Substitutions in a minibinder against a Curtobacterium BON domain-containing protein

Target sequence: MDTRAPHHEAPSTVRGRLLQAWSAERSLDASTLDATVRDGRVVLTGDVGCHSDRVTAVGLAEQAAPGLAVENRIVVRGYDCDPDETDAAVTARVTNGITLAVPTAAVAPRVLDHVVTLSGAVGSDADRRSVHAAAARCPGVHFVVDLLVVT

Starting binder, 92 residues: LSRRRREMRRRVRELLSPPEAEIVIEAIEEAGRALGVDPDELELLAASVDDEPGNLGNYRFRHGDMIYDVKVTLDRGDLTLNVVKMPASEAQ

A model of the two together, with the target as the first chain:
């Protein structure tokens, strides 16, 4: 079988191009990222600091490995992986952040395994967005589930 | 992996780019658990993407007698699921 055709590259060449793309992206801490290329697949591993960084890392990998199936095993750290952090601690942090950002909000955050559920009422869509941002930025938060009502 | 969960994952992967699809799948499954809903019991009734910046889809799920309308938004690393929960008898 002749593998010189432009649609079939050596796995080490694909991996090298991918690692270079990651290291060239200044917004991305790629220090733990790696790729395993075999059998027409690319498996991505490592960790990043936020969901946006994971989107960036996978997008760069897909650009570097066109025509290969990409399996994303990248983990979002910093908000996910503190073994000493309790849901109660994250809840307190989120509550404080919301109070500072929107002091008039009647919001009851609840945290389970790094997911914040927001219930209650806010006075405007702008206040709702501020509450989202305050919660989403807190260390220990993966993402926000918004059950708020705008009154 | 249940048939409903496999179907949901398939539908999301058809709708979004691979990195976006995996974010949404993870978020839906974790949000289900956080709301006390078994992700294996969520039936995806509808899925679409609008042109709102950062939209990663609008999803309607059924669980028992309840409907959950979920909008997923990613804004500069901040992931939010806006959920509207209603009885199925009130949904159209």

The site on this BON domain-containing protein centres on a target strand running from Phe143 to Asp146, with Val55, Val115, His132 and Leu147 around it. The binder's strand 4 pairs with that strand through backbone hydrogen bonds, and its helix 2 lies across the neighbouring side chains. All structures and outcomes here are computed rather than measured, so real binding may differ. Every substitution is in the binder and is made on the current lead, initially the starting design.

1. How does Leu81 to Asn stack up against the current lead? Prediction: far behind it. Leu81, in strand 4, rests against target Phe143 while its backbone bonds to target Val144 and Asp146. With Asn, no reliable complex emerges. Asn can offer the same backbone groups, so the likely problem is a polar amide where a hydrophobic side chain belongs.

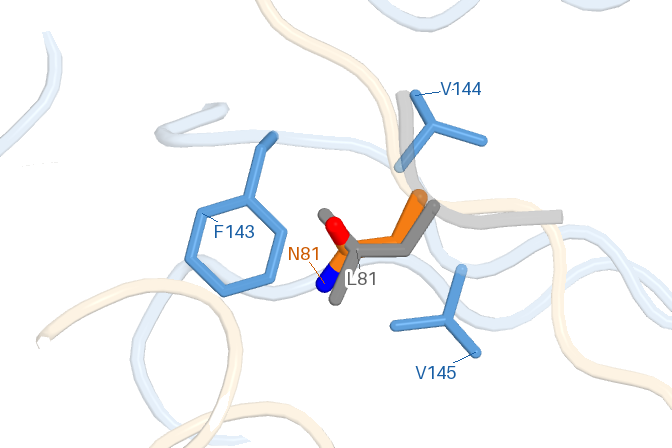
Leu81 to Asn overlaid on the earlier pose near target Phe143, Val144 and Val145, with the old side chain gray, the new one orange and target residues blue. In every panel, a dashed line is a polar contact in that particular model; the discussion ignores those that don't recur across predictions.

2. With Pro18 to Ala, is binding tightened or loosened? Prediction: seemingly neither. Pro18, in helix 2, leans on target Glu62, which Ala only grazes. That contact appears to contribute little, and Pro stays.

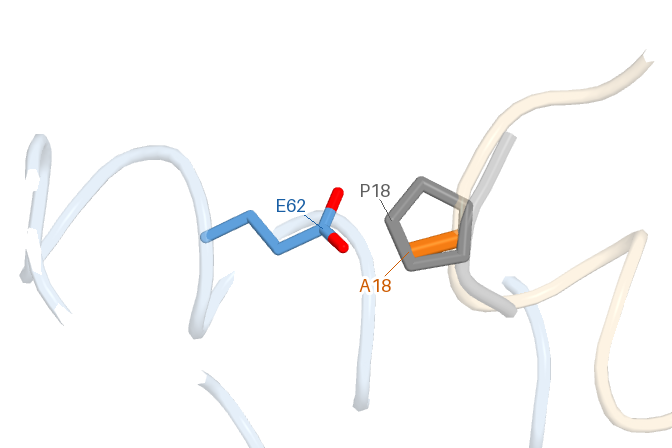
Pro18 to Ala beside target Glu62.

3. Is Pro19 to Ile a gain-of-affinity substitution? Prediction: no, it reduces affinity. Pro19 sits against target Val58 and Glu62, and with Ile the binder's placement becomes uncertain. The branched side chain may fit poorly, or proline's rigidity may help shape the start of helix 2.

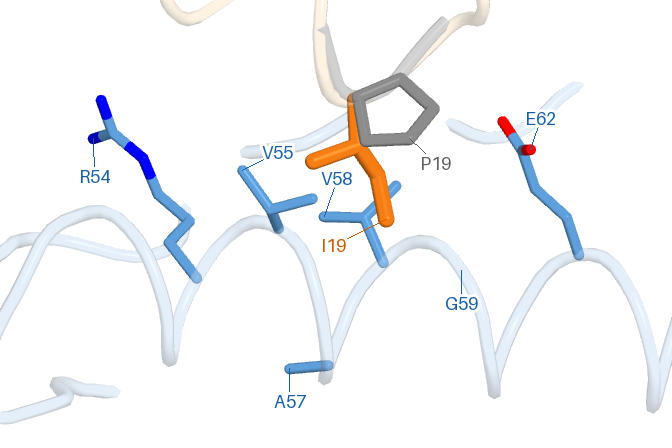
Pro19 to Ile overlaid on the earlier pose, near target Val55, Val58 and Glu62.

4. Is binding diminished in the candidate combining Glu14 to Arg, Glu30 to Arg, His63 to Ala and Asp78 to Glu? Prediction: no, it is enhanced, and this becomes the current lead. In helix 2, Glu30 touches only target Phe143. Arg30 keeps that contact, adds target Val115 and His142, and hydrogen-bonds to His142 and the backbone of target Asp113. Binder positions 14 and 63 have no lasting contact before or after, and Glu78 loosens Asp78's contact with target Ala136.

The binder also shifts: its Thr80 gains a hydrogen bond to target His132, while its Glu26 loses a salt bridge to target Arg54, and contacts with target Val58 and His51 lapse. Arg30 is a plausible contributor, but this candidate cannot separate the four substitutions.

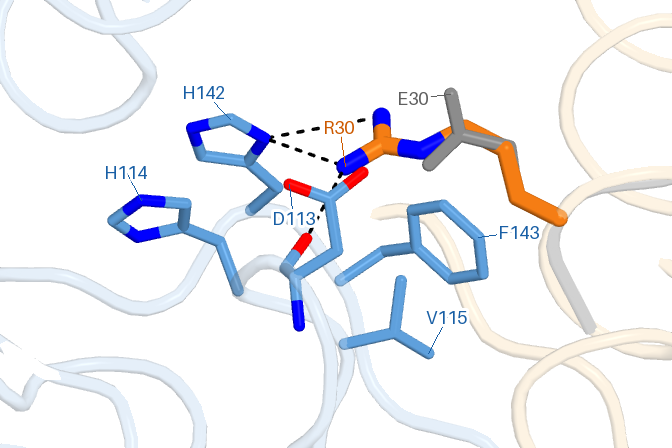
Glu30 to Arg near target Asp113, Val115, His142 and Phe143, with the old binder overlaid on the new pose.

5. Is binding gained or reduced with Arg76 to Ala? Prediction: neither; it is about unchanged. This loop arginine only brushes target Val58, Glu62 and Asn72. Ala gives up those contacts and the pose shifts, with no apparent cost. The lead keeps Arg76.

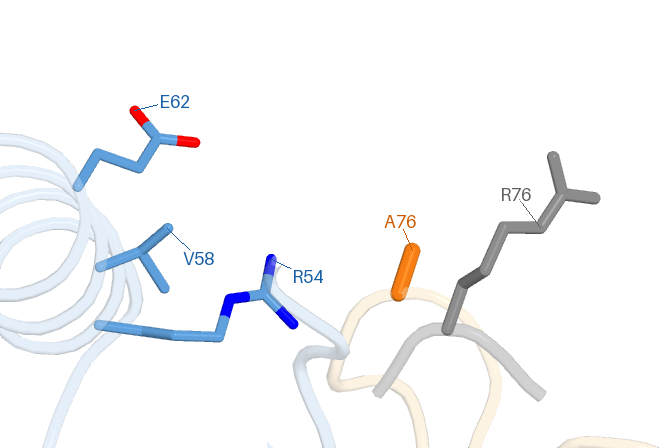
Arg76 to Ala near target Arg54, Val58 and Glu62.

6. Is Leu79 to Met deleterious to binding? Prediction: no, it is neutral. Both side chains lie against target Phe143 from strand 4, and Met79 adds a backbone hydrogen bond to target Val144. Binder Glu26 and Thr80 pick up contacts, but binder Leu81 loses its own with Phe143. The exchanges seem to cancel, and Leu79 stays.

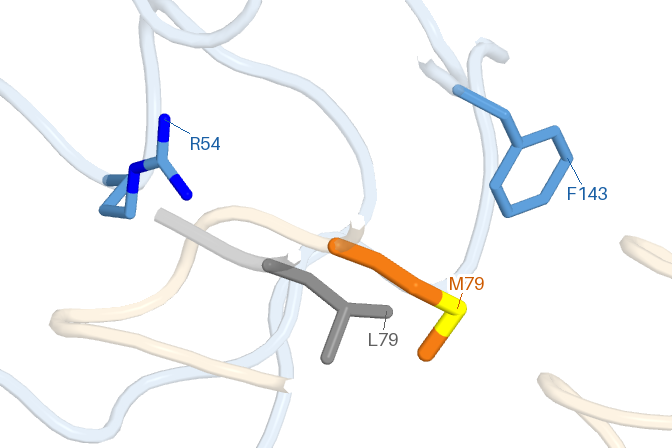
Leu79 to Met near target Arg54 and Phe143.

7. How does a candidate with Ala31 to Leu, Gly77 to Gln, Leu79 to Phe and Leu81 to Trp compare with the current lead? Prediction: far behind it. In the lead, both leucines meet target Phe143, Ala31 skims target Phe143 and Val145, and the loop's Gly77 skims target His51, Arg54 and Asn72. The candidate has no dependable docked position. All four side chains grow, which suggests crowding, though none can be singled out.

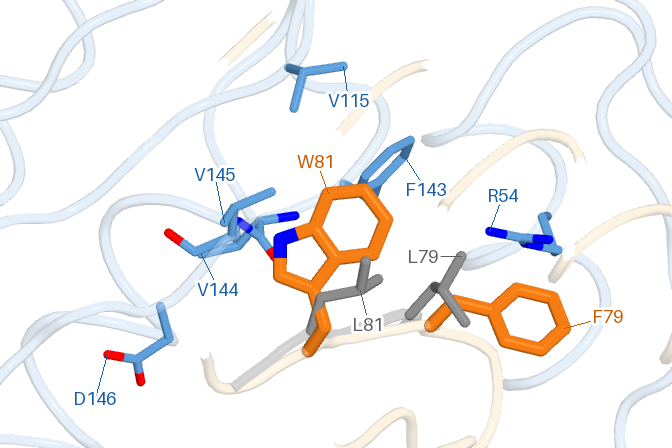
Leu81 to Trp and Leu79 to Phe overlaid on the earlier pose, near target Val115, Phe143 and Val145.

8. With Arg30 to Glu, is binding tightened or loosened? Prediction: greatly loosened, by the look of it. Arg30 bonds to target His142 and the Asp113 backbone while lying on target Val115 and Phe143; with Glu, no convincing complex forms. Glu is shorter, cannot donate a hydrogen bond to a backbone carbonyl, and brings negative charge toward Asp113. This lone reversal shows that the lead depends on Arg30, although the starting design does dock with Glu there.

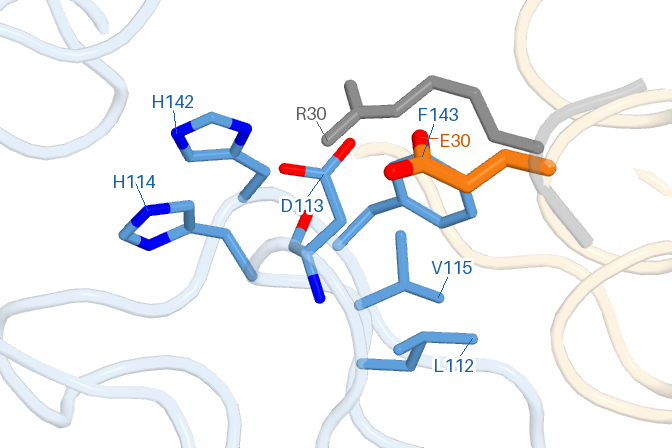
Arg30 to Glu overlaid on the earlier pose, near target Asp113, Val115, His142 and Phe143.

9. Do Ala27 to Met, Arg30 to Lys, Glu78 to Gln and Leu79 to Phe together bring a gain of affinity? Prediction: no, affinity falls sharply. Ala27, Arg30 and Leu79 all converge on target Phe143, while Glu78 lightly meets target Ala136. With the substitutions, the binder finds no reliable placement. Lys keeps the charge but lacks arginine's spread of hydrogen-bond donors, and Met and Phe may crowd Phe143. The individual effects remain unresolved.

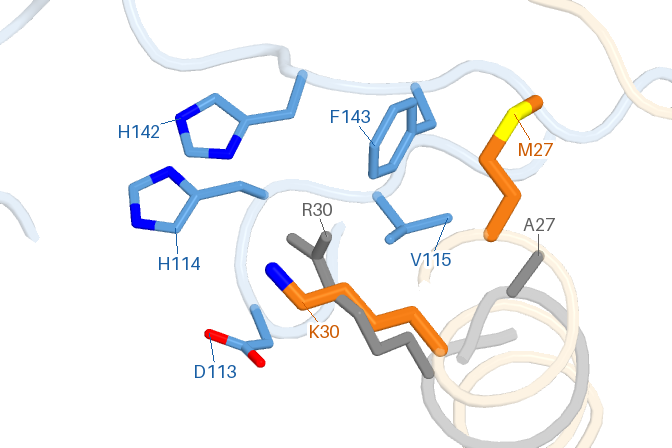
Arg30 to Lys and Ala27 to Met near target Asp113, His142 and Phe143.

10. Is binding diminished with Ala34 to Trp? Prediction: yes, severely. Ala34 sits against target Val115 from helix 2, and the Trp candidate yields no trustworthy pose. There is probably too little room for an indole ring between helix and target.

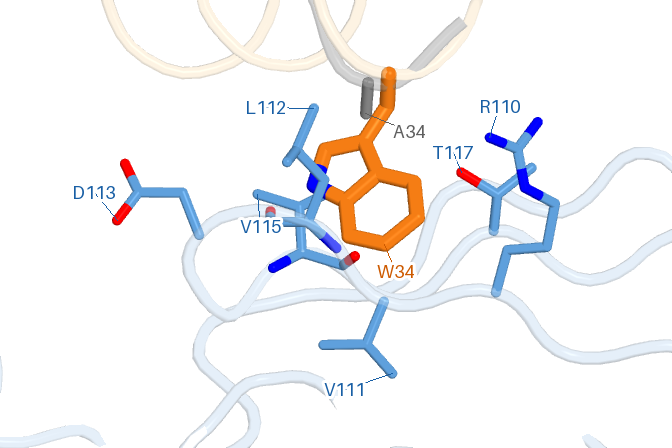
Ala34 to Trp overlaid on the earlier pose, near target Leu112, Val115 and Thr117.

11. Is binding gained or reduced with Asn82 to Phe? Prediction: gained, and Phe82 joins the current lead. In strand 4, Asn82 only grazes target Arg128 and Asp146. Phe settles against Asp146, and binder Leu35 gains contact with target Leu147. A broad ring apparently covers this surface better than a small amide, even though its neighbour is charged.

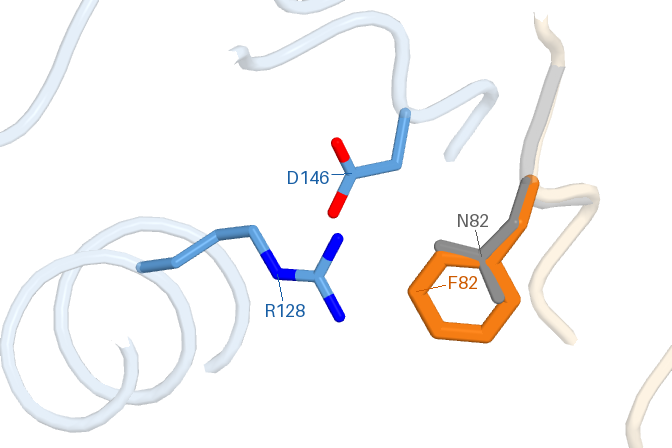
Asn82 to Phe near target Arg128 and Asp146, with the old binder overlaid on the new pose.

12. Is the combination of Arg33 to Glu, Leu74 to Asp, Phe82 to Leu and Val83 to Tyr deleterious? Prediction: yes, strongly. Position 33 brushes target Leu112 either way. Asp74, in strand 3, turns a faint contact with target Ser52 into a hydrogen bond. Leu82 meets target Arg128 as well as Asp146, and Tyr83 keeps valine's contacts with target Val145 and Leu147 and its backbone bond to Asp146. The pose shifts, but these contacts do not explain the loss or identify its source.

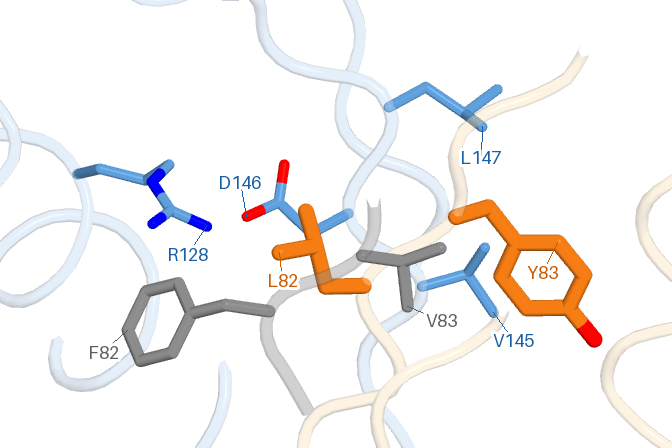
Val83 to Tyr and Phe82 to Leu near target Arg128, Val145, Asp146 and Leu147.

13. How does Pro18 to Ala stack up against the current lead as it now stands? Prediction: roughly level. Pro18 now only skims target Gln63, and Ala makes no lasting contact. The position again looks peripheral, and Pro stays.

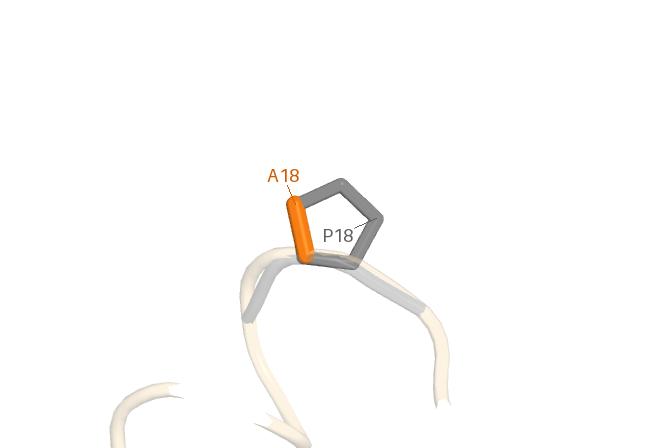
Pro18 to Ala, with the old binder overlaid on the new pose and no target residue close enough to draw.

14. With Thr80 to Ser, is binding tightened or loosened? Prediction: tightened, by the look of it, so Ser80 enters the current lead. Thr80, in strand 4, hydrogen-bonds to target His132 and presses on both His132 and target Val144. Ser keeps just the hydrogen bond, and binder Phe82 now reaches His132. Removing the methyl group may let the ring and the histidine settle together.

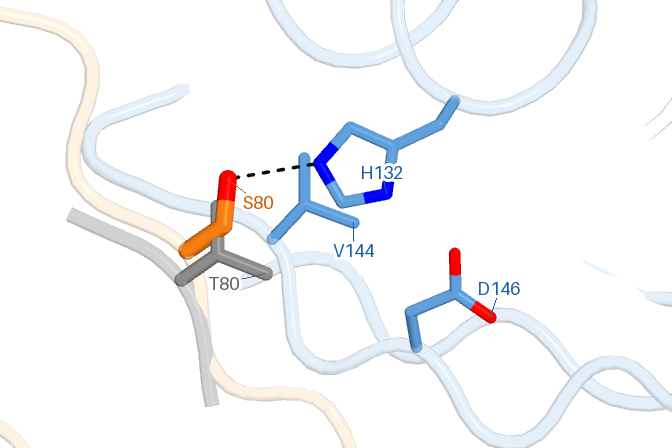
Thr80 to Ser near target His132, Val144 and Asp146.

15. Is Glu26 to Arg a gain-of-affinity substitution? Prediction: no, affinity is about unchanged. Glu26, in helix 2, rests on target Val55. Arg has no stable partner, and the pose shifts. Neither that contact nor the negative charge seems essential, and the substitution is not adopted.

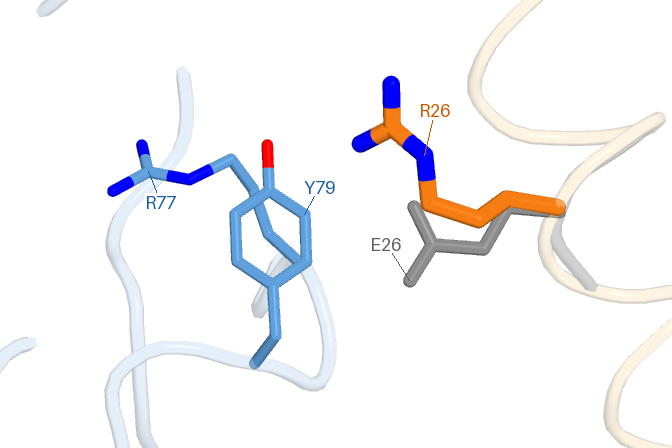
Glu26 to Arg near target Arg77 and Tyr79, with the old binder overlaid on the new pose.

16. Is binding diminished with Glu26 to Tyr? Prediction: no, it stays about the same. The pose shifts, and Tyr meets target Phe143 in place of glutamate's contact with target Val55. As with Arg, position 26 appears tolerant, and Glu stays.

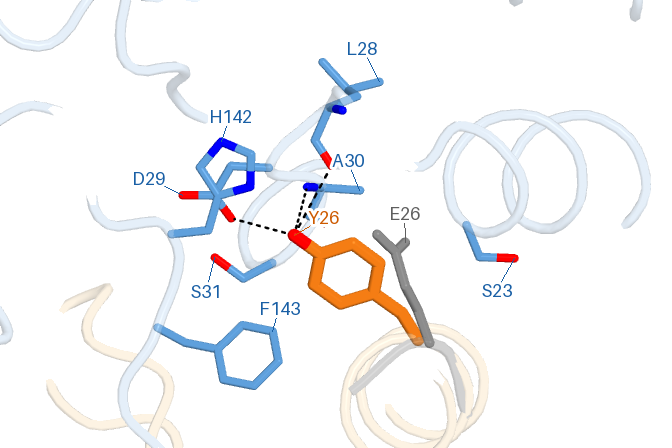
Glu26 to Tyr near target Leu28, His142 and Phe143, with the old binder overlaid on the new pose.

The best design overall is candidate 14, which has a confidently modelled interface and is predicted to bind far better than the start. It carries Glu14 to Arg, Glu30 to Arg, His63 to Ala, Asp78 to Glu, Thr80 to Ser and Asn82 to Phe.

Final binder: LSRRRREMRRRVRRLLSPPEAEIVIEAIERAGRALGVDPDELELLAASVDDEPGNLGNYRFRAGDMIYDVKVTLDRGELSLFVVKMPASEAQ

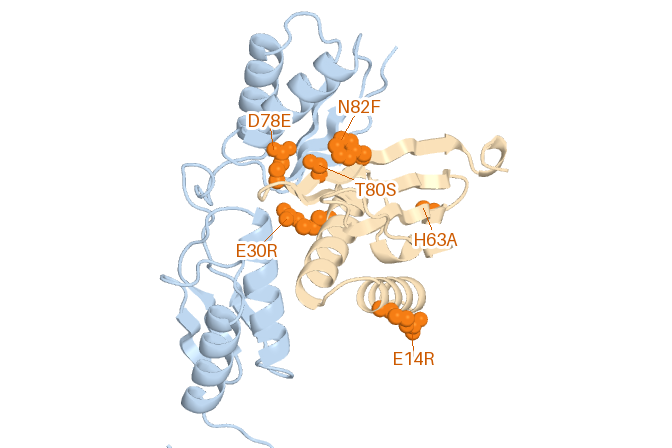
The whole final complex, with the target pale blue, the binder pale orange and side chains that differ from the start as orange spheres.

So what does this target want? The predictions favor a binder strand paired with target Val144 and Asp146 through the backbone of binder positions 81 and 83. Along it, they favor Leu81 against target Phe143 and Val145, Leu or Met at 79, a small hydroxyl at 80 for target His132, and Phe82 over His132 and Asp146. In helix 2, they favor Arg30 reaching target His142 and the Asp113 backbone, with a small residue at 34 against target Val115. Binder Ile23, Ala27 and Leu35 complete the hydrophobic face, though their preferences are not tested singly, while positions 18, 26 and 76 tolerate the changes tried.

The predictions disfavor a polar amide at binder position 81, Glu at 30, Trp at 34 and, in the starting design, Ile at 19. They also argue against enlarging several side chains at once around target Phe143.